# Substitutions in a nanobody against adenine phosphoribosyltransferase

An aspartate, the first of an adjacent pair, sits in a loop just past the end of a helix in adenine phosphoribosyltransferase from Microbacterium. This acidic loop and the neighbouring helices form the target site for a 124-residue nanobody. All structures and outcomes here are model predictions, and none has been checked by experiment.

Target sequence: MDETPGIPETYTAQMGSQHVTLPVIPVSEDLSIALMMVIDQPVSVIETAGRELAAHFAGAAPDIVVAPATLGIPVAIEVTRALGLDDYVILQKTRKVHLGDALEAPVHAITSTSSASLLLDRARLDDIRGRRVLFVDDVISTGSSSGAALALLEQAGADIVGVGALLAEGDGWPDALASYADRLFALGRIPLFPR

Starting nanobody: EVQLVESGGGLVRAGGSLRLSCAASLRDPDYIVNLMGWFRQDPGKEREFVAAIVMANGYTSYPDSVKGRFTISKDNARNAVYLQMNNLKPEDTAVYYCAVRAGRRGKSGRGLYWGQGTQVTVSS

A model of the two together, with the target as the first chain:
Amino acid sequence: MDETPGIPETYTAQMGSQHVTLPVIPVSEDLSIALMMVIDQPVSVIETAGRELAAHFAGAAPDIVVAPATLGIPVAIEVTRALGLDDYVILQKTRKVHLGDALEAPVHAITSTSSASLLLDRARLDDIRGRRVLFVDDVISTGSSSGAALALLEQAGADIVGVGALLAEGDGWPDALASYADRLFALGRIPLFPR
Amino acid sequence: EVQLVESGGGLVRAGGSLRLSCAASLRDPDYIVNLMGWFRQDPGKEREFVAAIVMANGYTSYPDSVKGRFTISKDNARNAVYLQMNNLKPEDTAVYYCAVRAGRRGKSGRGLYWGQGTQVTVSS
Repeated sequence: MDETPGIPETYTAQMGSQHVTLPVIPVSEDLSIALMMVIDQPVSVIETAGRELAAHFAGAAPDIVVAPATLGIPVAIEVTRALGLDDYVILQKTRKVHLGDALEAPVHAITSTSSASLLLDRARLDDIRGRRVLFVDDVISTGSSSGAALALLEQAGADIVGVGALLAEGDGWPDALASYADRLFALGRIPLFPR
Repeated sequence: EVQLVESGGGLVRAGGSLRLSCAASLRDPDYIVNLMGWFRQDPGKEREFVAAIVMANGYTSYPDSVKGRFTISKDNARNAVYLQMNNLKPEDTAVYYCAVRAGRRGKSGRGLYWGQGTQVTVSS
């Protein structure tokens, strides 16, 4: 039995009907992750993933898809397309000139050394308030970022009917997202790689 | 803004087939239909998703309970969809509701519109 090998160079994840091979990279002295870079994936891979994620949530009849920048954007587009919707909302991670007086929630990401905020443009509140919102992202890890996003959306008056991701990472997210357990779905799972 | 006409329900023996139809009439010529589909409901239970099709690109969605037995198809010219239901089981008995997402071309926001329902009864 080999108990001493280093962290593998790649990890192949099941993602719905697809398998994706992900590089395993260090993110701290104690942790490596299987890195899902949605922006490096072929269009066909993200289109298929978005369609399969949308198929899971179609019965919840969402009115609008919301995702955080940046890697959530391709997911939001393909899920929106597959649900027959034509608009989506992106929560920003940095204040942009066009945002003005945005709603804000603090976030602590596992890959960040500083606090970040999620921002909802107040001009988009009418697209959220009282609407059936499907929140999506590329990867849900600890659930801290997703939890902050969902809290912001609920502050804005959203009816959260689903929480979706391409991949769920590790085991921390069920506690952080416990109040959404009955409407949470990921196409696949990836482990953390302790160093 | 959107009126729906459903048809094709009825009584059928287990293992049989039915075909449901739904057509959308749009009062506003600037409205387009983005998504059409079907939900079903027994009295006292929650509505259950059955099938949907995106009108622009033909993407379809089904829950596992009907996948492989039910097929949704579309006719964009008529803003119509059809649900072919094969190998019907007693548990498929329900009122089937057509559902449509539609809105104004080039604008955000889509309304969700429902038909009045058609009864499907599958005898064992």

Numbering runs sequentially along each chain and follows no antibody scheme. At the start, the binder's framework residues F39 and F49 rest against the target's G59, while CDR2 reaches the helices and CDR3 meets the loops carrying the target's D63, D86 and D87. Each trial is compared with the baseline, the best design up to that point.

## Trial 1: L35T/N57D/S61R

With L35T/N57D/S61R, predicted affinity falls sharply. In the baseline, L35 of CDR1 grazes the target's L83, while in CDR2, N57 brushes the target's R81 and S61 lies against its A55. The variant has no reliable pose. Arginine may be too large for the serine's place beside a helix, but the three effects cannot be separated.

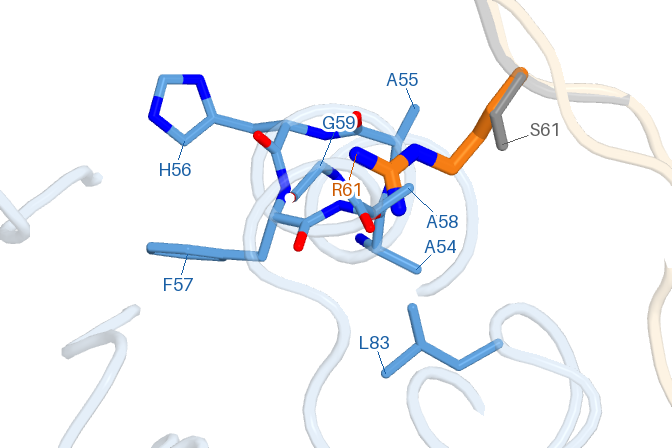
S61R is laid onto the earlier pose near the target's A55, A58 and G59, with the old side chain gray, the new one orange and target residues blue. These views use one predicted model apiece and draw its polar contacts as dashes; the text counts only contacts that most of the models share.

## Trial 2: R101I

R101I is expected to hurt. This CDR3 arginine forms a salt bridge with the target's D63, hydrogen-bonds to the backbone of A61 and P62, and leans on L85. Isoleucine can make none of those polar contacts, which probably explains why the binder's placement becomes uncertain.

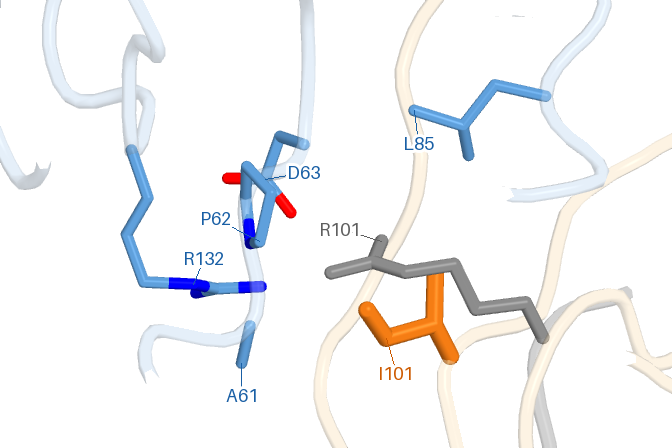
R101I is shown with the target's A61, P62, D63 and L85.

## Trial 3: N34R/V54T/N57R

The N34R/V54T/N57R variant is inferior by the score. N34 of CDR1 and V54 of CDR2 both sit against the target's G84, and no dependable pose remains once they and N57 change. Threonine adds polarity to a packing contact, and R57 could repel the target's R81, though neither cause is isolated.

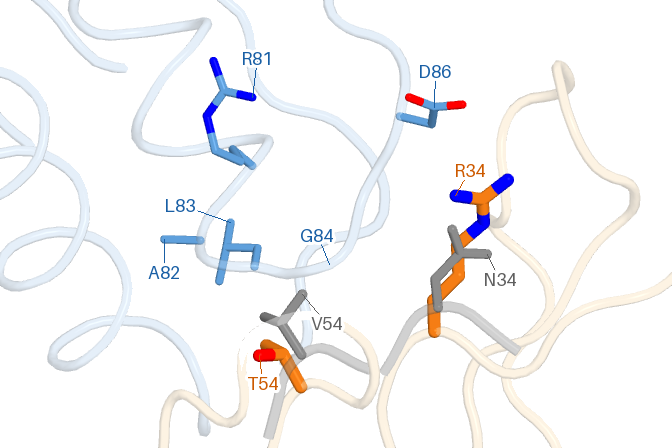
V54T and N34R are shown by the target's L83, G84 and D86.

## Trial 4: L112K

L112K makes the modelled interface deteriorate badly. L112 of CDR3 only skims the target's A61, too little contact to explain why the binding mode becomes unresolved. The leucine may help hold its own loop in shape, a role poorly suited to charged lysine.

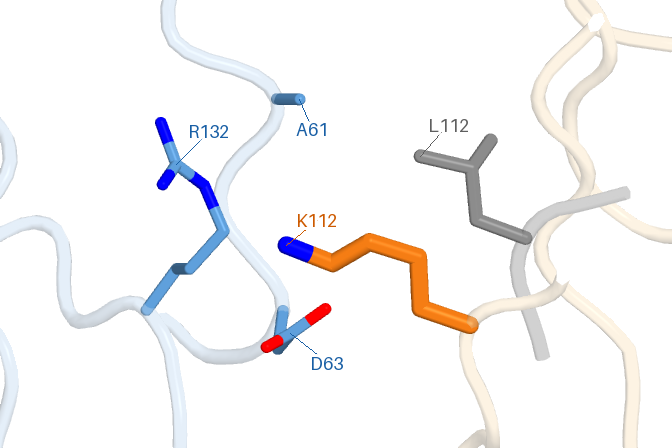
L112K is shown near the target's A61, D63 and R132.

## Trial 5: Y59Q

Predicted affinity falls with Y59Q. The CDR2 tyrosine hydrogen-bonds to the target's E47 and packs against R51 and A82. Glutamine can form hydrogen bonds but lacks the broad, rigid ring, a plausible reason that it yields no trustworthy pose.

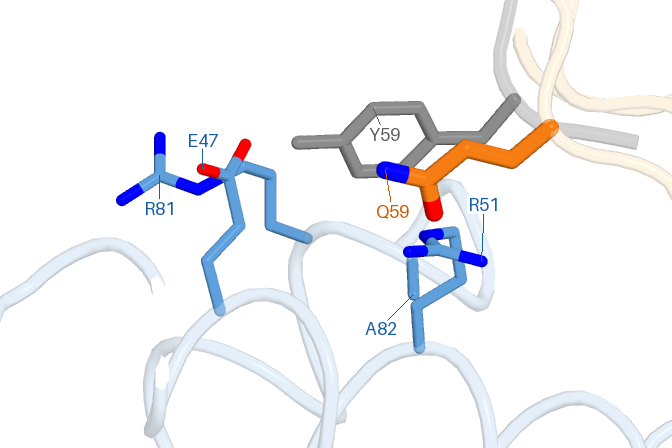
Y59Q is shown among the target's E47, R51, R81 and A82.

## Trial 6: L35G/Y59K/R110Y

L35G/Y59K/R110Y is expected to hurt severely. It removes the side chain beside the target's L83, the ring against R51, and the CDR3 arginine that forms a salt bridge with D86. Any of these losses could account for the poorly defined complex.

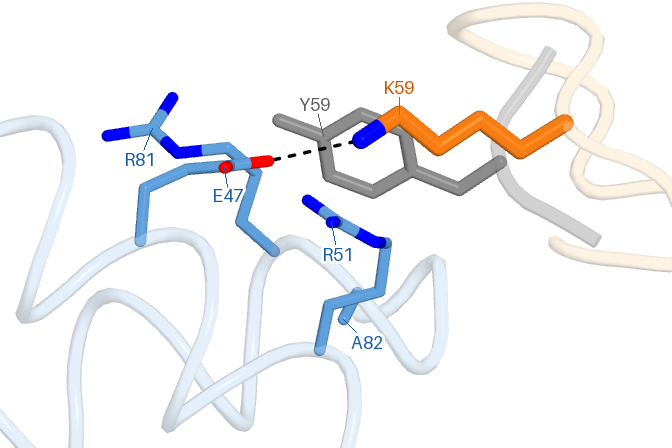
Y59K is shown with the target's E47, R51, R81 and A82.

## Trial 7: N57Y

Predicted affinity rises with N57Y. Where asparagine hardly reaches the target's R81, tyrosine packs against it and adds a hydrogen bond. An aromatic ring offers a good surface for arginine's long side chain, which likely explains the gain. N57Y enters the baseline.

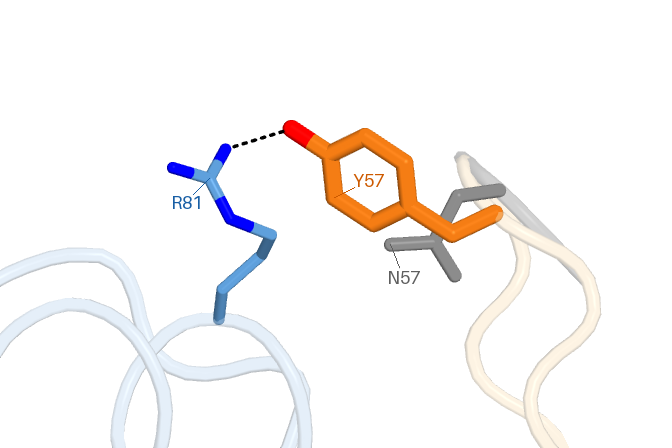
N57Y is shown beside the target's R81.

## Trial 8: R105Y

The modelled interface deteriorates with R105Y. R105 of CDR3 has no lasting target contact, and tyrosine makes only a glancing one with the target's D86. Elsewhere, V54 gains packing on the target's L83 while Y57 loses its hydrogen bond to R81. These shifts do not clearly explain the decline.

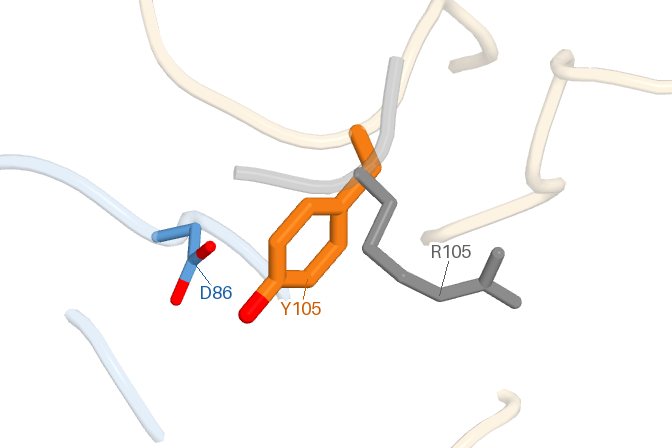
R105Y is shown near the target's D86.

## Trial 9: Y59E

Y59E is far inferior by the score, and the binder cannot be placed with confidence. Like glutamine, glutamate gives up the ring that packs on the target's R51 and A82. It may also bring negative charge close to the target's E47, where tyrosine makes a hydrogen bond.

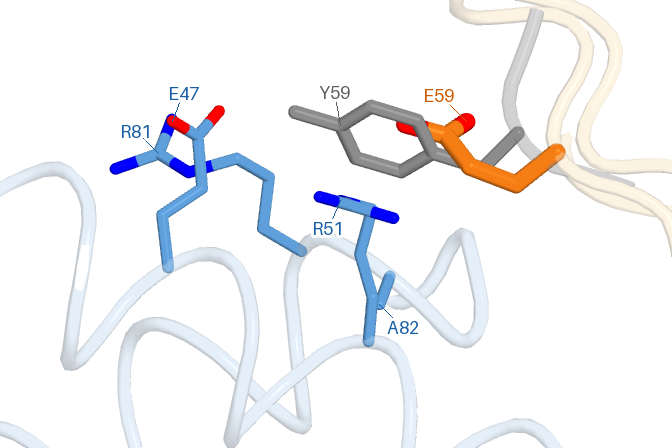
Y59E is shown facing the target's E47, R51, R81 and A82.

## Trial 10: L35N/R101N/G109Y

Predicted affinity drops steeply with L35N/R101N/G109Y, and no credible pose emerges. L35, which now packs on the target's L83, turns polar, and G109 of CDR3, without a stable contact, becomes bulky. Asparagine at 101 cannot form the salt bridge to the target's D63. That fits trial 2, although the other substitutions may contribute.

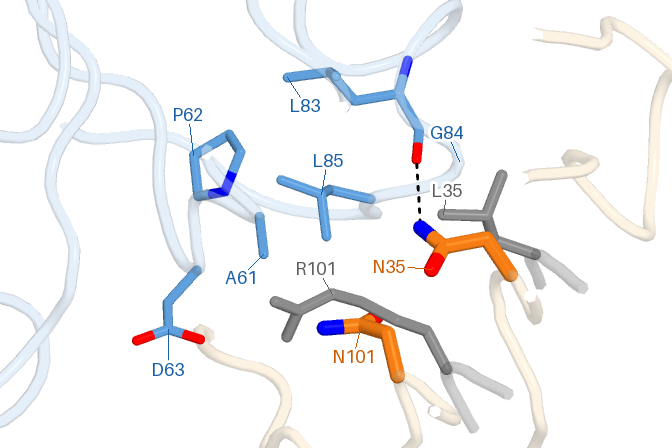
R101N and L35N are shown with the target's D63, L83 and L85.

## Trial 11: Y59Q

Y59Q, this time on the baseline containing Y57, is expected to hurt greatly. The pose is again uncertain. The neighbouring tyrosine evidently does not compensate for removing the one that spans the target's E47, R51 and A82.

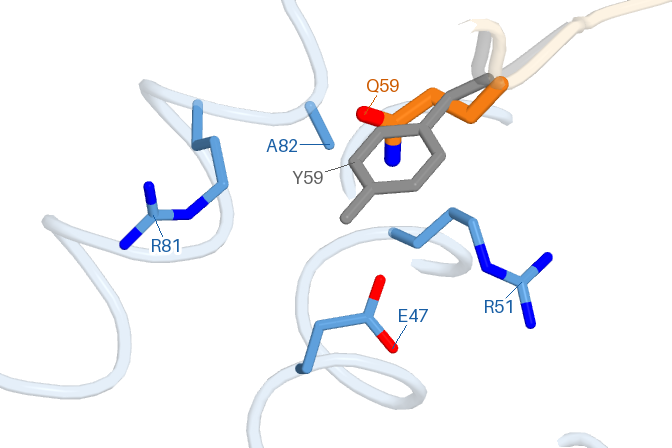
Y59Q is laid onto the earlier pose by the target's E47, R51, R81 and A82.

## Trial 12: L35I

With L35I, the modelled interface deteriorates markedly. Leucine packs on the target's L83, whereas its isomer leaves the complex without a settled arrangement. Both are hydrophobic and equal in size, so the position probably depends on shape, either for the contact or for the conformation of CDR1.

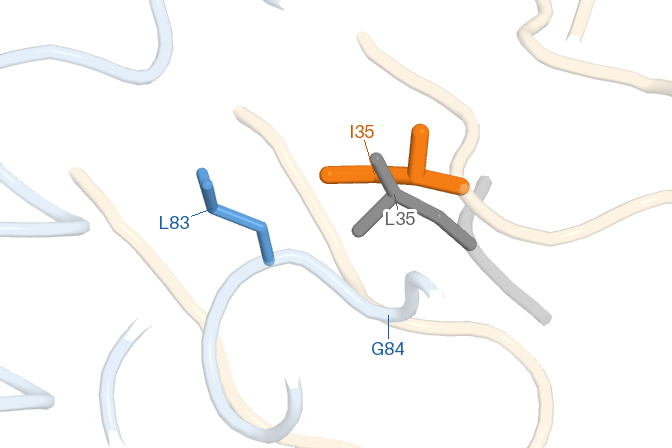
L35I is shown next to the target's L83 and G84.

## Trial 13: L35T/S61T/S108N

L35T/S61T/S108N is inferior by the score. T35 trades packing on the target's L83 for a hydrogen bond to its backbone, and T61 covers the target's A58 as well as A55. In CDR3, N108 keeps serine's packing on the target's D87 and bonds to D127. N34 gains a hydrogen bond to the target's G84 backbone, while Y57 loses its bond to R81. The added polar contacts may not repay the loss of leucine, but no single cause is established.

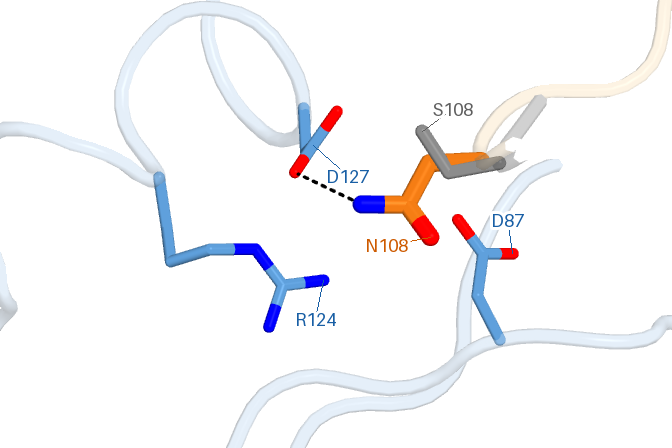
S108N is shown with the target's D87, R124 and D127.

## Trial 14: Y31L

Y31L is expected to help. Neither residue at this CDR1 position makes steady contact with the target, so the effect is presumably indirect. V54 now packs on the target's L83, the G106 backbone bonds to D86, and K107 forms a salt bridge with D87. S108 exchanges packing on the target's D87 for hydrogen bonds there.

N34 loses its packing on the target's G84, and Y57 its hydrogen bond to R81. A better seating of CDR3 on the acidic loop may outweigh both losses. Y31L joins N57Y in the baseline.

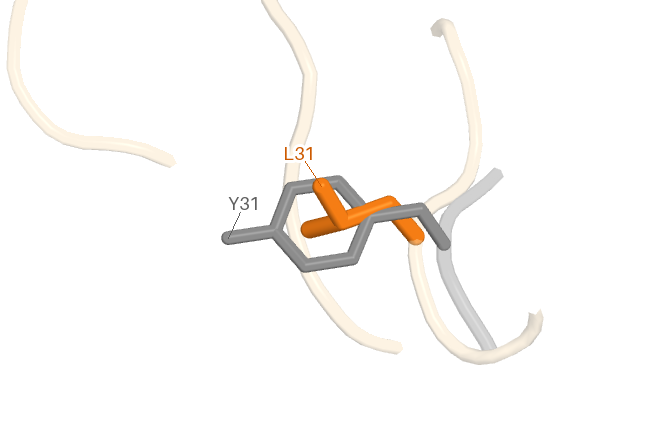
Y31L is shown with no target residue close enough to draw.

## Trial 15: R110W

Predicted affinity falls with R110W. In this baseline, R110 bonds to the backbone of the target's G130 and packs on G130 and R131, despite sharing the charge of R131. Tryptophan rests on the target's D86 instead. Several earlier contacts return, including the bond from Y57 to the target's R81, but those of V54 with L83 and K107 with D87 disappear. Relieving the like-charge contact seems not to be worth this rearrangement.

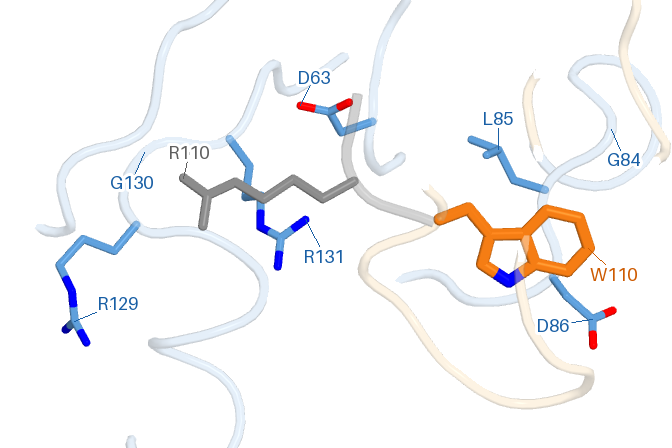
R110W is shown near the target's D86, G130 and R131.

## Trial 16: D30T

D30T leaves predicted affinity essentially unchanged. Neither aspartate nor threonine engages the target consistently from this CDR1 position, so the charge appears to matter little. The baseline keeps D30.

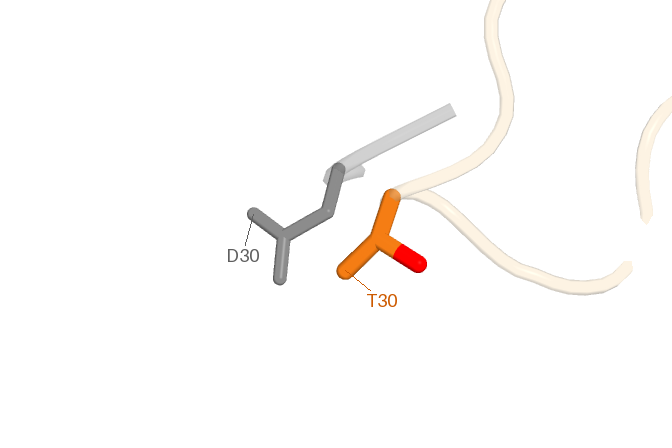
D30T is shown, with no target residue near enough to appear.

## Trial 17: S108W

The modelled interface deteriorates heavily with S108W. Serine nestles against the target's L85 and hydrogen-bonds to the backbone of D86 and D87 and to the D87 side chain. Tryptophan packs on and bonds to D86 alone. R110 also loses its bond to the target's G130, while N34 gains one to G84. The indole is probably too bulky for the close approach that serine allows.

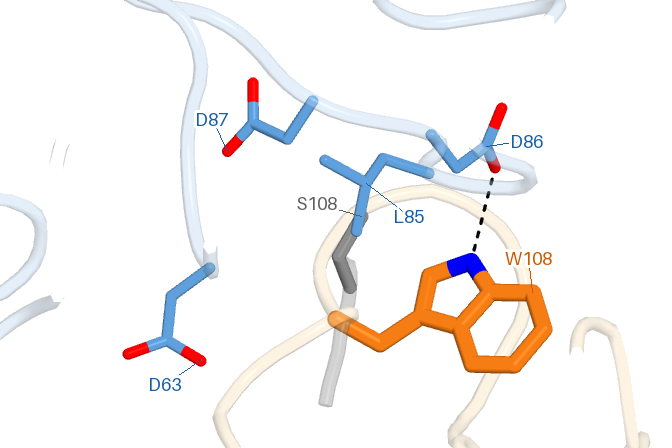
S108W is shown against the target's L85, D86 and D87.

## Trial 18: N34R/G103S/R105Y

N34R/G103S/R105Y is superior by the score and becomes the baseline. N34 scarcely meets the target's G84, whereas R34 packs on D86 and forms a salt bridge with it. In CDR3, position 103 stays out of steady contact and position 105 still only grazes D86. The G109 backbone gains a bond to the target's R131, while K107 loses its salt bridge with D87 and its like-charge contact with R124.

The new salt bridge is a plausible source of the gain, but no trial isolates it. N34R also belongs to the inferior variant of trial 3, and R105Y alone is unfavorable in trial 8, so context probably matters.

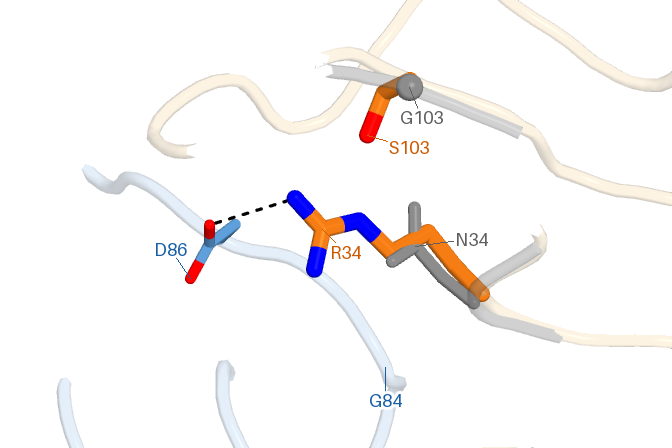
N34R and G103S are shown with the target's G84 and D86.

## The resulting design

The best design carries Y31L/N34R/N57Y/G103S/R105Y. Its predicted affinity is far above that of the starting nanobody, and its interface is modelled with confidence.

Final nanobody: EVQLVESGGGLVRAGGSLRLSCAASLRDPDLIVRLMGWFRQDPGKEREFVAAIVMAYGYTSYPDSVKGRFTISKDNARNAVYLQMNNLKPEDTAVYYCAVRASRYGKSGRGLYWGQGTQVTVSS

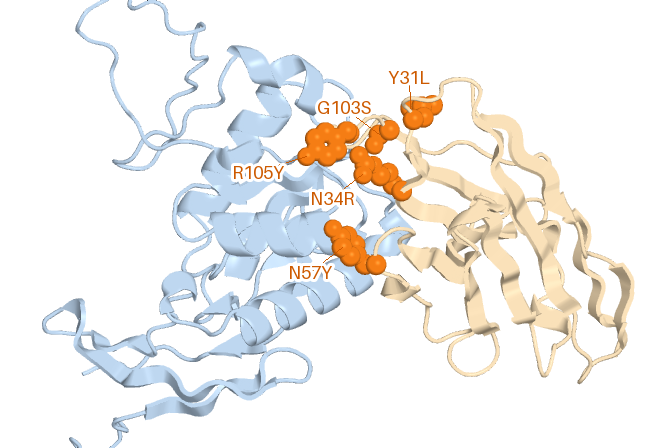
The whole final complex is shown with the target pale blue, the binder pale orange and the side chains that differ from the start as orange spheres.

## What the predictions favor at this site

Against the helices, the predictions favor aromatic side chains: binder Y59 across the target's E47, R51 and A82, and Y57 on R81. Binder F49 covers the target's A58 and G59, and V54 its L83 and G84. Leucine is preferred at binder positions 35 and 112 despite modest contacts, and over tyrosine at 31, away from the target.

Against the acidic loops, they favor arginine and close hydrogen bonding. Binder R101 pairs with the target's D63 and bonds to the nearby backbone, while a small polar S108 fits along L85, D86 and D87. The best design also pairs R34 with the target's D86 and K107 with D127, though neither contact is tested alone.

The changes to avoid are removing the ring at binder position 59 or the arginine at 101, placing tryptophan at 108 or 110, and introducing lysine at 112. Even isoleucine at 35 is predicted to be costly.